The target is a DUF1491 family protein from Hyphomicrobiales.

Target sequence: MRLKAGIFVSALTRRVFGDGGMAVVEKHGSEEAGAIFVRIRHRDGTESLAAPAPQTAFDIDHPDGRLFELRRSRVPESEISEILAREVRFDLDIWVVEIETDSPETYLDFSEN

Starting minibinder: SLEEILRRLMRELQEPKVPDVDPLEEAIEEVKEDEGYDEKIVKGLESIKNSADRSFDAIMLAVFKLIKRL

Computed backbone of the complex, before any changes:
Amino acid sequence: MRLKAGIFVSALTRRVFGDGGMAVVEKHGSEEAGAIFVRIRHRDGTESLAAPAPQTAFDIDHPDGRLFELRRSRVPESEISEILAREVRFDLDIWVVEIETDSPETYLDFSEN
Amino acid sequence: SLEEILRRLMRELQEPKVPDVDPLEEAIEEVKEDEGYDEKIVKGLESIKNSADRSFDAIMLAVFKLIKRL
Repeated sequence: MRLKAGIFVSALTRRVFGDGGMAVVEKHGSEEAGAIFVRIRHRDGTESLAAPAPQTAFDIDHPDGRLFELRRSRVPESEISEILAREVRFDLDIWVVEIETDSPETYLDFSEN
Repeated sequence: SLEEILRRLMRELQEPKVPDVDPLEEAIEEVKEDEGYDEKIVKGLESIKNSADRSFDAIMLAVFKLIKRL
């Protein structure tokens, strides 16, 4: 059994605050199964977007974690906002979480390559 | 500074509530007394305090948006 989306988001935000950073839930999604998108704010004011990585056959044995991919890296905030607006329009159950960090790999597991 | 006041507000909102203490009201008073006073920030905080949506997530997001405007 994997973590419910709401529990994953709560744990993520607690870890960021515990390290002295900031985290907010920008859009609340489905507690059980909502896909999780993470807006990453960097110190220079640029943003990155971590989106759910595609599940593949060899990734199906990662039962407790969620894998992410950087769909955008260190771009203007408006570009991230446009992408997220489209995602929300297609699926109202997604979560959007914003975290403040220059090292997102501290908090999120990224797919390789 | 205004940024320091607002960031402290976010951390205080994460903590368990203290009876008879409203961190938003305290932050509003601190901002009014700060050397870098900014009426837009005070109005933003007052709007958050008076909002119909007092959920934790909504308040945190609104305060963070004020920080980004500084």

Every structure and outcome here is computed rather than measured, so each statement about binding is a prediction from a modeled interface.

## Design 1: Positions 60 and 61

We begin with M60I/L61F in the binder, and predicted affinity falls sharply. In the starting design, these neighbors on helix 4 rest against the target, M60 on F17 and L61 on E26. The mutant cannot be placed reliably. A branched isoleucine or a bulky phenylalanine may fit poorly here, but we cannot separate their effects. The starting design remains the running best.

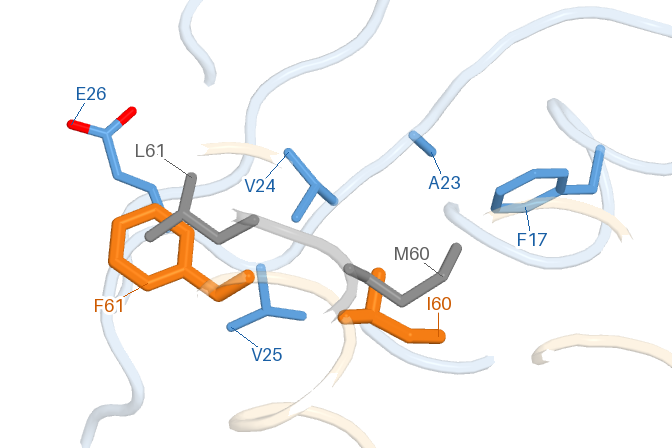
Binder mutations M60I/L61F near target F17, V24 and E26, with old side chains gray, new ones orange and target residues blue. Here and below, any dashes link polar atoms that lie close in one sampled model; the text goes by what most predictions agree on, which may be fewer bonds.

## Design 2: Positions 11, 64 and 68

R11I/F64D/K68Y underperforms badly in silico. Originally, binder R11 hydrogen-bonds to the backbone of target G20, binder F64 lies against target V24 and E98, and binder K68 forms a salt bridge with that same glutamate. No dependable pose survives the mutations. Removing positive charge while putting an aspartate beside target E98 is plausibly unfavorable, as is losing the aromatic ring.

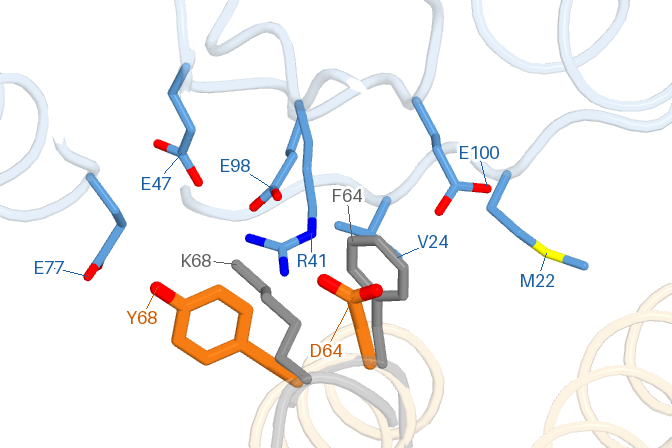
F64D/K68Y laid onto the earlier pose, beside target V24, R41 and E98.

## Design 3: Positions 10 and 11

With M10L/R11M, we expect a weaker binder. On helix 1, leucine keeps the contact that M10 makes with target M22. Methionine at position 11, however, finds no lasting partner, whereas arginine touches target G20 and M22. Methionine's side chain cannot donate arginine's hydrogen bond to the target backbone, so this seems the likelier source of the loss.

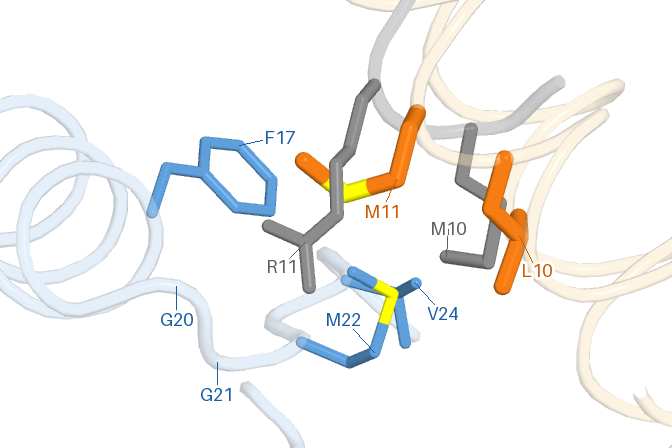
M10L/R11M beside target F17, G20 and M22.

## Design 4: Positions 14 and 64

Next comes Q14N/F64W, and predicted affinity rises. The shorter amide at binder position 14 still touches target F17. At position 64, tryptophan keeps phenylalanine's contacts with target V24 and E98, extends to M22, R41 and E100, and hydrogen-bonds to E98. Binder K68 also gains salt bridges with target E47 and E77.

Tryptophan offers a broad ring and an NH donor, which would suit this mixture of hydrophobic and acidic side chains, although the two mutations are not tested apart here. Both go into the new running best.

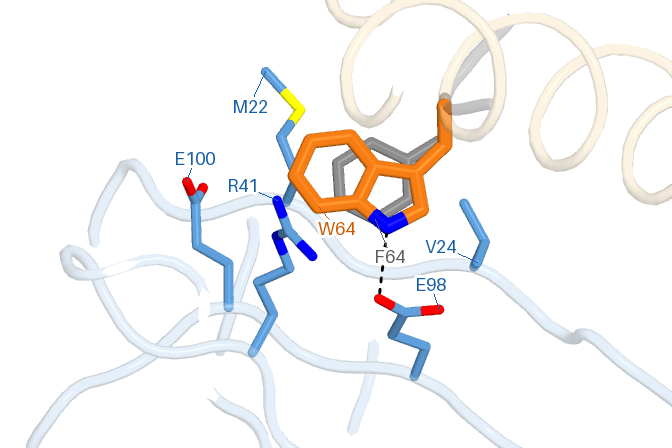
F64W among target M22, V24, R41, E98 and E100.

## Design 5: Positions 10 and 61

M10I/L61M underperforms the running best in silico. Locally, each side chain gains something: binder I10 touches target F17 as well as M22, and binder M61 touches target V24 as well as E26. Elsewhere, though, binder R7 and R11 lose their packing against target M22, and binder W64 loses target E100. The new contacts may come at the price of unsettling more useful ones.

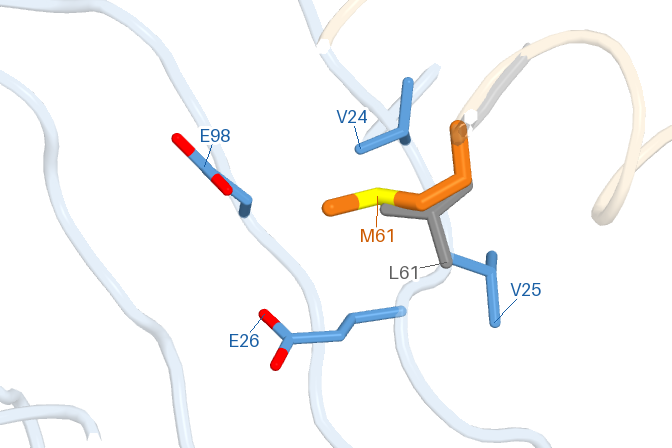
L61M beside target V24, V25, E26 and E98.

## Design 6: Positions 61 and 64

Predicted affinity falls steeply with L61V/W64H. Valine at 61 touches target V24 in place of E26. Histidine at 64 stays against target V24, E98 and E100 and moves the hydrogen bond to E100, but no longer reaches M22 or R41. Binder K68 also loses its salt bridge with target E77. This suggests that a small ring with a hydrogen bond cannot replace the coverage of tryptophan.

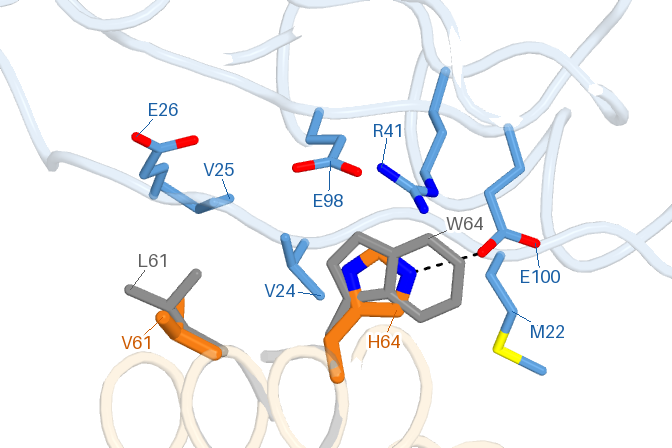
L61V/W64H near target M22, V24, E26, E98 and E100.

## Design 7: Positions 32 and 64

K32R/W64F is expected to be a weaker binder. Position 32, on helix 2, has no stable target contact with either side chain. Phenylalanine at 64 touches target M22, V24 and E98, but gives up R41, E100 and the hydrogen bond, and binder K68 again loses target E77. Because binder N14 is retained, this reversal supports tryptophan as the source of the gain in design 4, though K32R keeps it from being a clean test.

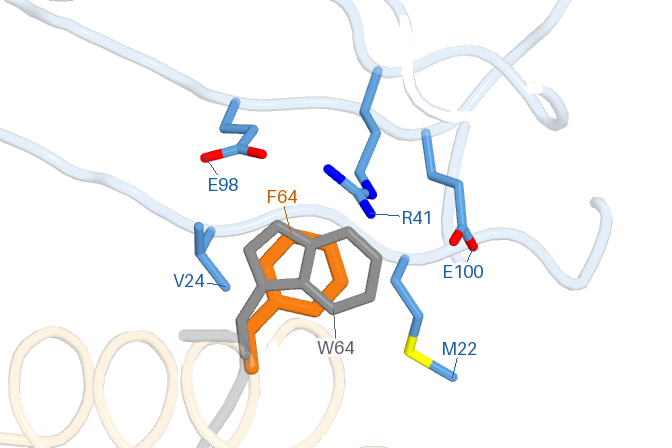
W64F against target M22, V24, R41, E98 and E100.

## Design 8: Positions 43, 63 and 64

The same reversal appears in K43E/V63I/W64F, which underperforms by a wide margin in silico. Binder F64 lies on target V24, E98 and E100, without tryptophan's hydrogen bond or its reach to M22 and R41. The bridge from binder K68 to target E77 goes too. Positions 43 and 63 have no lasting target contact before or after, so the contacts do not clearly explain why this loss exceeds the previous one.

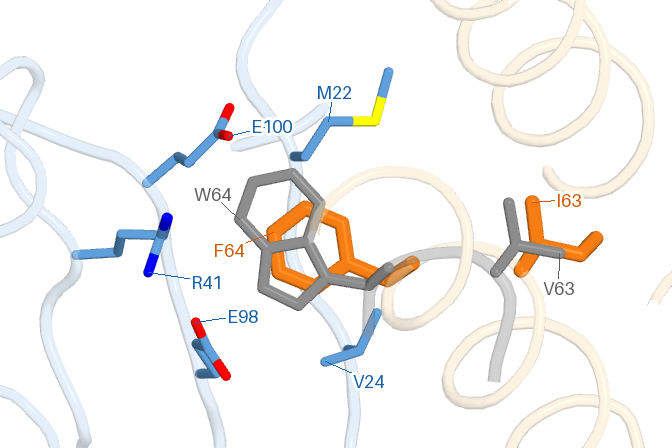
V63I/W64F with target M22, V24, R41, E98 and E100.

## Design 9: Positions 17 and 61

K17G/L61T outperforms the running best in silico. Threonine preserves leucine's contact with target E26 and adds a hydrogen bond to the backbone of target V25. A compact side chain may sit more comfortably against this strand. Position 17 lies in a binder loop and does not engage the target in either form, but glycine could matter through the loop's shape. We carry both mutations forward.

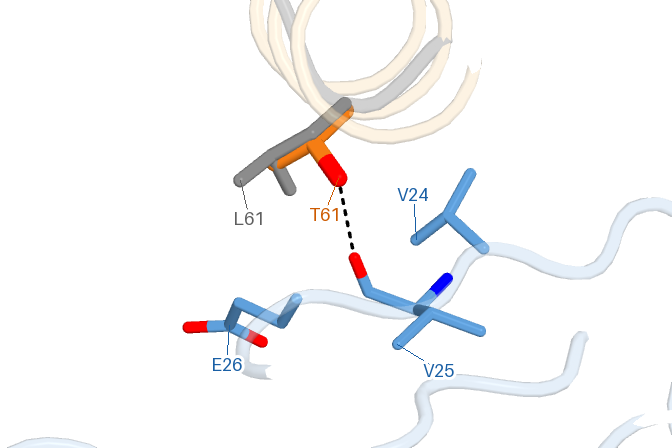
L61T alongside target V24, V25 and E26.

## Design 10: Positions 8 and 33

R8K/E33K leaves predicted affinity about where it was. One mutation keeps a positive charge on helix 1, and the other reverses a charge on helix 2. Neither position holds a contact with the target before or after, which fits the lack of effect. Neither mutation is adopted from this design.

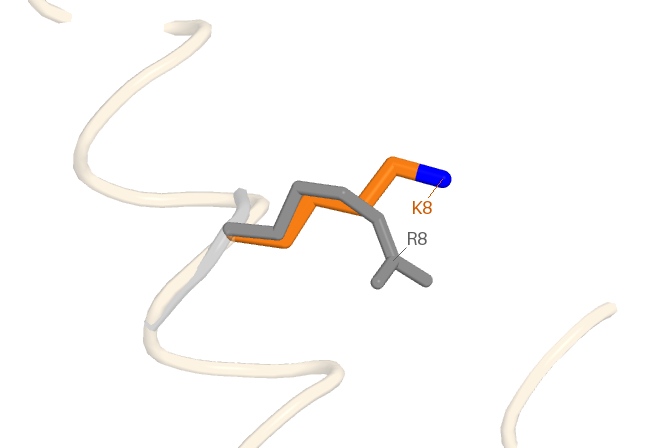
R8K on the binder, with no target residue close enough to draw.

## Design 11: Positions 24, 59 and 61

L24I/I59V/T61V roughly matches the running best in silico. Binder positions 24 and 59 have no persistent target partner in either version. Valine at 61 trades threonine's hydrogen bond and its contact with target E26 for packing on target V24, while binder K68 stops packing on target E98.

Valine has nearly threonine's shape but no hydroxyl, so the tie suggests that compact size matters more here than the hydrogen bond. The running best keeps T61.

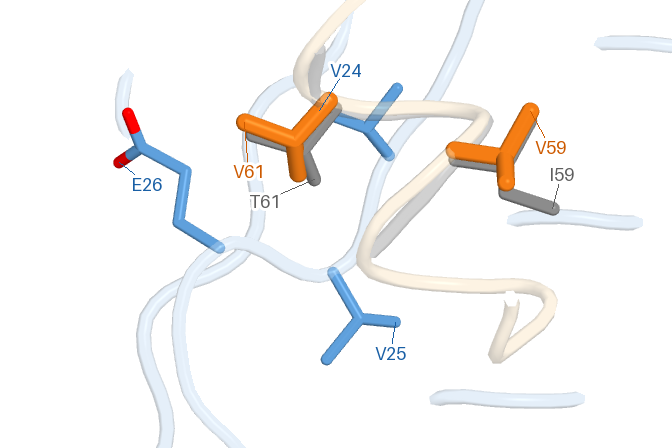
I59V/T61V with target V24, V25 and E26.

## Design 12: Positions 11 and 64

For R11F/W64K, the prediction is a far weaker binder, with no trustworthy pose to inspect. Phenylalanine cannot supply the hydrogen bond from binder R11 to the target's G20 backbone. Lysine might seem a good partner for target E98 and E100, but its thin, flexible chain probably cannot cover M22 and V24 as tryptophan does. Either loss could account for the result.

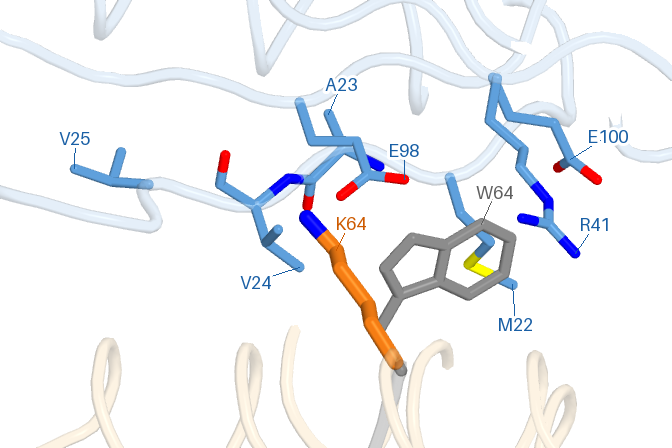
W64K laid onto the earlier pose, among target M22, V24, E98 and E100.

## Design 13: Positions 10 and 11

With M10F/R11L, predicted affinity falls a long way. Binder F10 spreads beyond target M22 to F17 and V24. Binder L11 touches target F17 and M22 but lacks arginine's hydrogen bond to G20. Meanwhile, binder M60 loses target F17, and binder R7 comes close to the like-charged target R43. As in design 5, extra hydrophobic contact may disturb the surrounding fit.

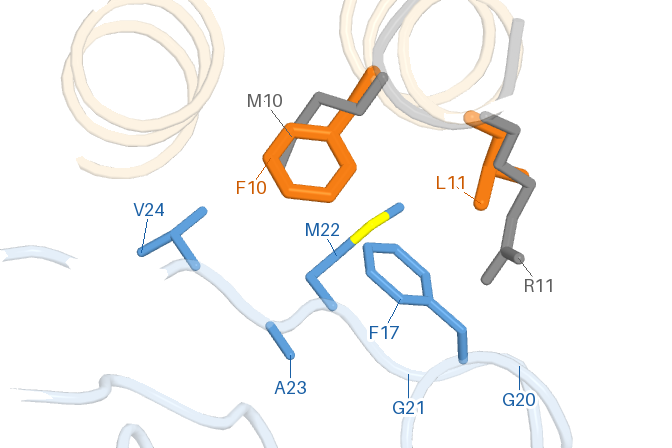
M10F/R11L near target F17, G20, M22 and V24.

## Design 14: Positions 16, 33 and 65

P16K/E33K/K65R is expected to be a stronger binder. Where binder K65 has no regular partner, arginine forms a salt bridge with target E26, perhaps helped by its longer reach and broad charged tip. Binder K68 also gains a backbone hydrogen bond with target R41.

Positions 16 and 33 remain without stable target contacts, and E33K has already appeared in a neutral pair. The new bridge is therefore an appealing explanation, though replacing proline could also steady helix 1. All three mutations enter the running best.

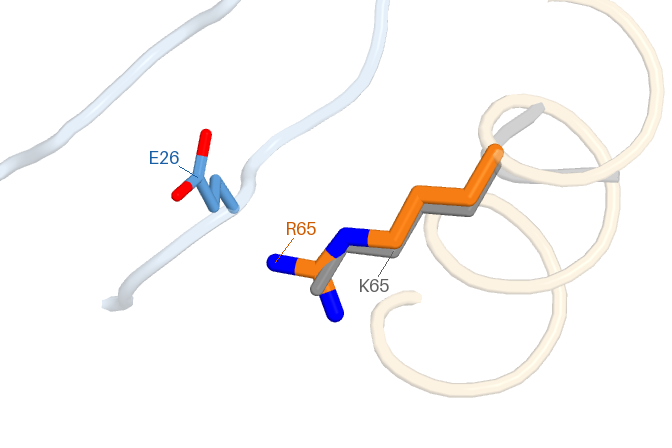
K65R beside target E26.

## Design 15: Positions 7 and 68

R7N/K68T underperforms heavily in silico, and its placement on the target is uncertain. In the running best, binder R7 lies against target M22 and pairs with E100. Binder K68 bridges to target E47, E77 and E98, despite the nearby positive charges of R39 and R41. Short, neutral replacements would lack both the reach and the charge for these glutamates.

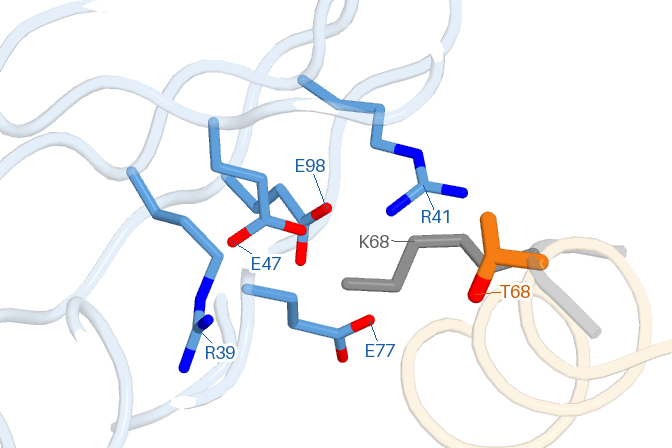
K68T laid onto the earlier pose, near target R39, R41, E47, E77 and E98.

## Design 16: Positions 57 and 61

D57L/T61I brings a large fall in predicted affinity. Binder D57 normally touches target V25 and hydrogen-bonds to H28, while binder T61 bonds to the target's V25 backbone. Neither replacement side chain can make those bonds, and no convincing pose emerges. Since valine is tolerated at 61, the loss of aspartate or the extra bulk of isoleucine seems a likelier cause than the missing hydroxyl alone.

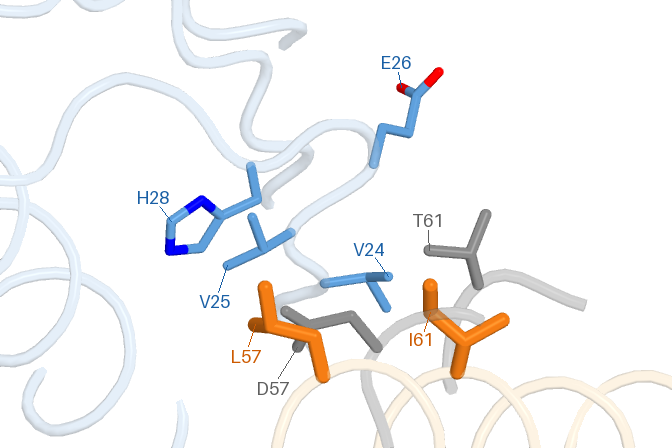
D57L/T61I near target V24, V25, E26 and H28.

## Design 17: Positions 7, 11 and 64

From R7N/R11I/W64Y we expect a much weaker binder. It removes the arginine that pairs with target E100 and the one that now hydrogen-bonds to the backbone of target F17 and G20. Tyrosine keeps an aromatic ring and a donor at 64, though in a different geometry from tryptophan. With both arginines gone and no settled pose, we cannot judge tyrosine by itself.

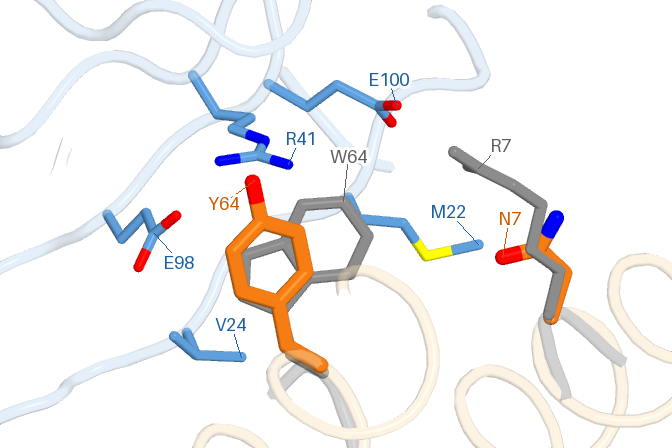
R7N/W64Y laid onto the earlier pose, beside target M22, V24, E98 and E100.

## Design 18: Positions 7, 14 and 64

R7F/N14M/W64I greatly underperforms the running best in silico and yields no reliable arrangement. Phenylalanine cannot keep the salt bridge to target E100, methionine replaces the small amide against target F17, and isoleucine lacks tryptophan's flat surface and its donor for target E98. Hydrophobicity alone appears to be a poor match for this partly charged surface.

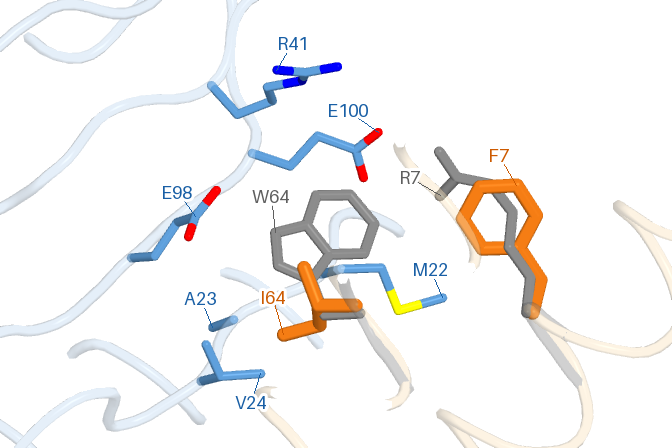
R7F/W64I laid onto the earlier pose, with target M22, V24, R41, E98 and E100.

## What the target wants

The best design overall is design 14, which carries Q14N/P16K/K17G/E33K/L61T/F64W/K65R relative to the start. It is expected to be a far stronger binder than the starting design, and its interface is modeled with confidence.

Final sequence: SLEEILRRLMRELNEKGVPDVDPLEEAIEEVKKDEGYDEKIVKGLESIKNSADRSFDAIMTAVWRLIKRL

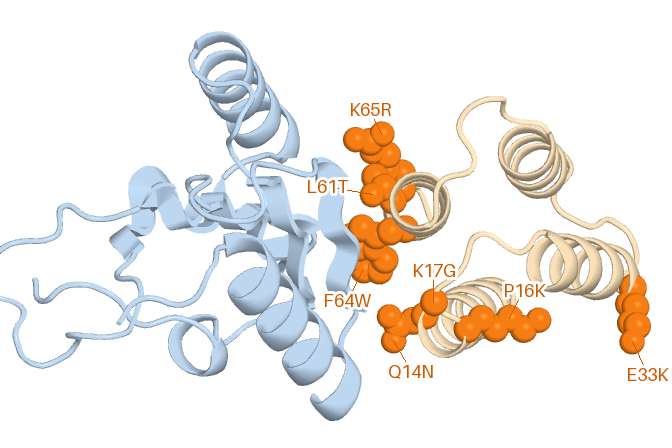
The final complex, with the target pale blue, the binder pale orange and side chains that differ from the start as orange spheres.

The predictions favor a binder whose helices 1 and 4 cover the hydrophobic patch of target F17, M22 and V24 while pairing with the charges around it. The clearest preference is tryptophan at binder position 64, which combines broad packing with a hydrogen bond to target E98. Binder M10, N14 and M60 supply further packing on target M22 and F17.

Around that center, they favor long, positive side chains on the binder: R7 for target E100, R65 for target E26, and K68 for target E47, E77 and E98. They also favor keeping binder R11 for the target backbone at F17 and G20, binder D57 for target H28, and a compact threonine or valine at position 61.

They disfavor shrinking position 64, adding bulk at 61, and trading charged contacts for hydrophobic ones, even when new packing appears. Because every design changes several residues together, each of these preferences remains an inference about predicted binding.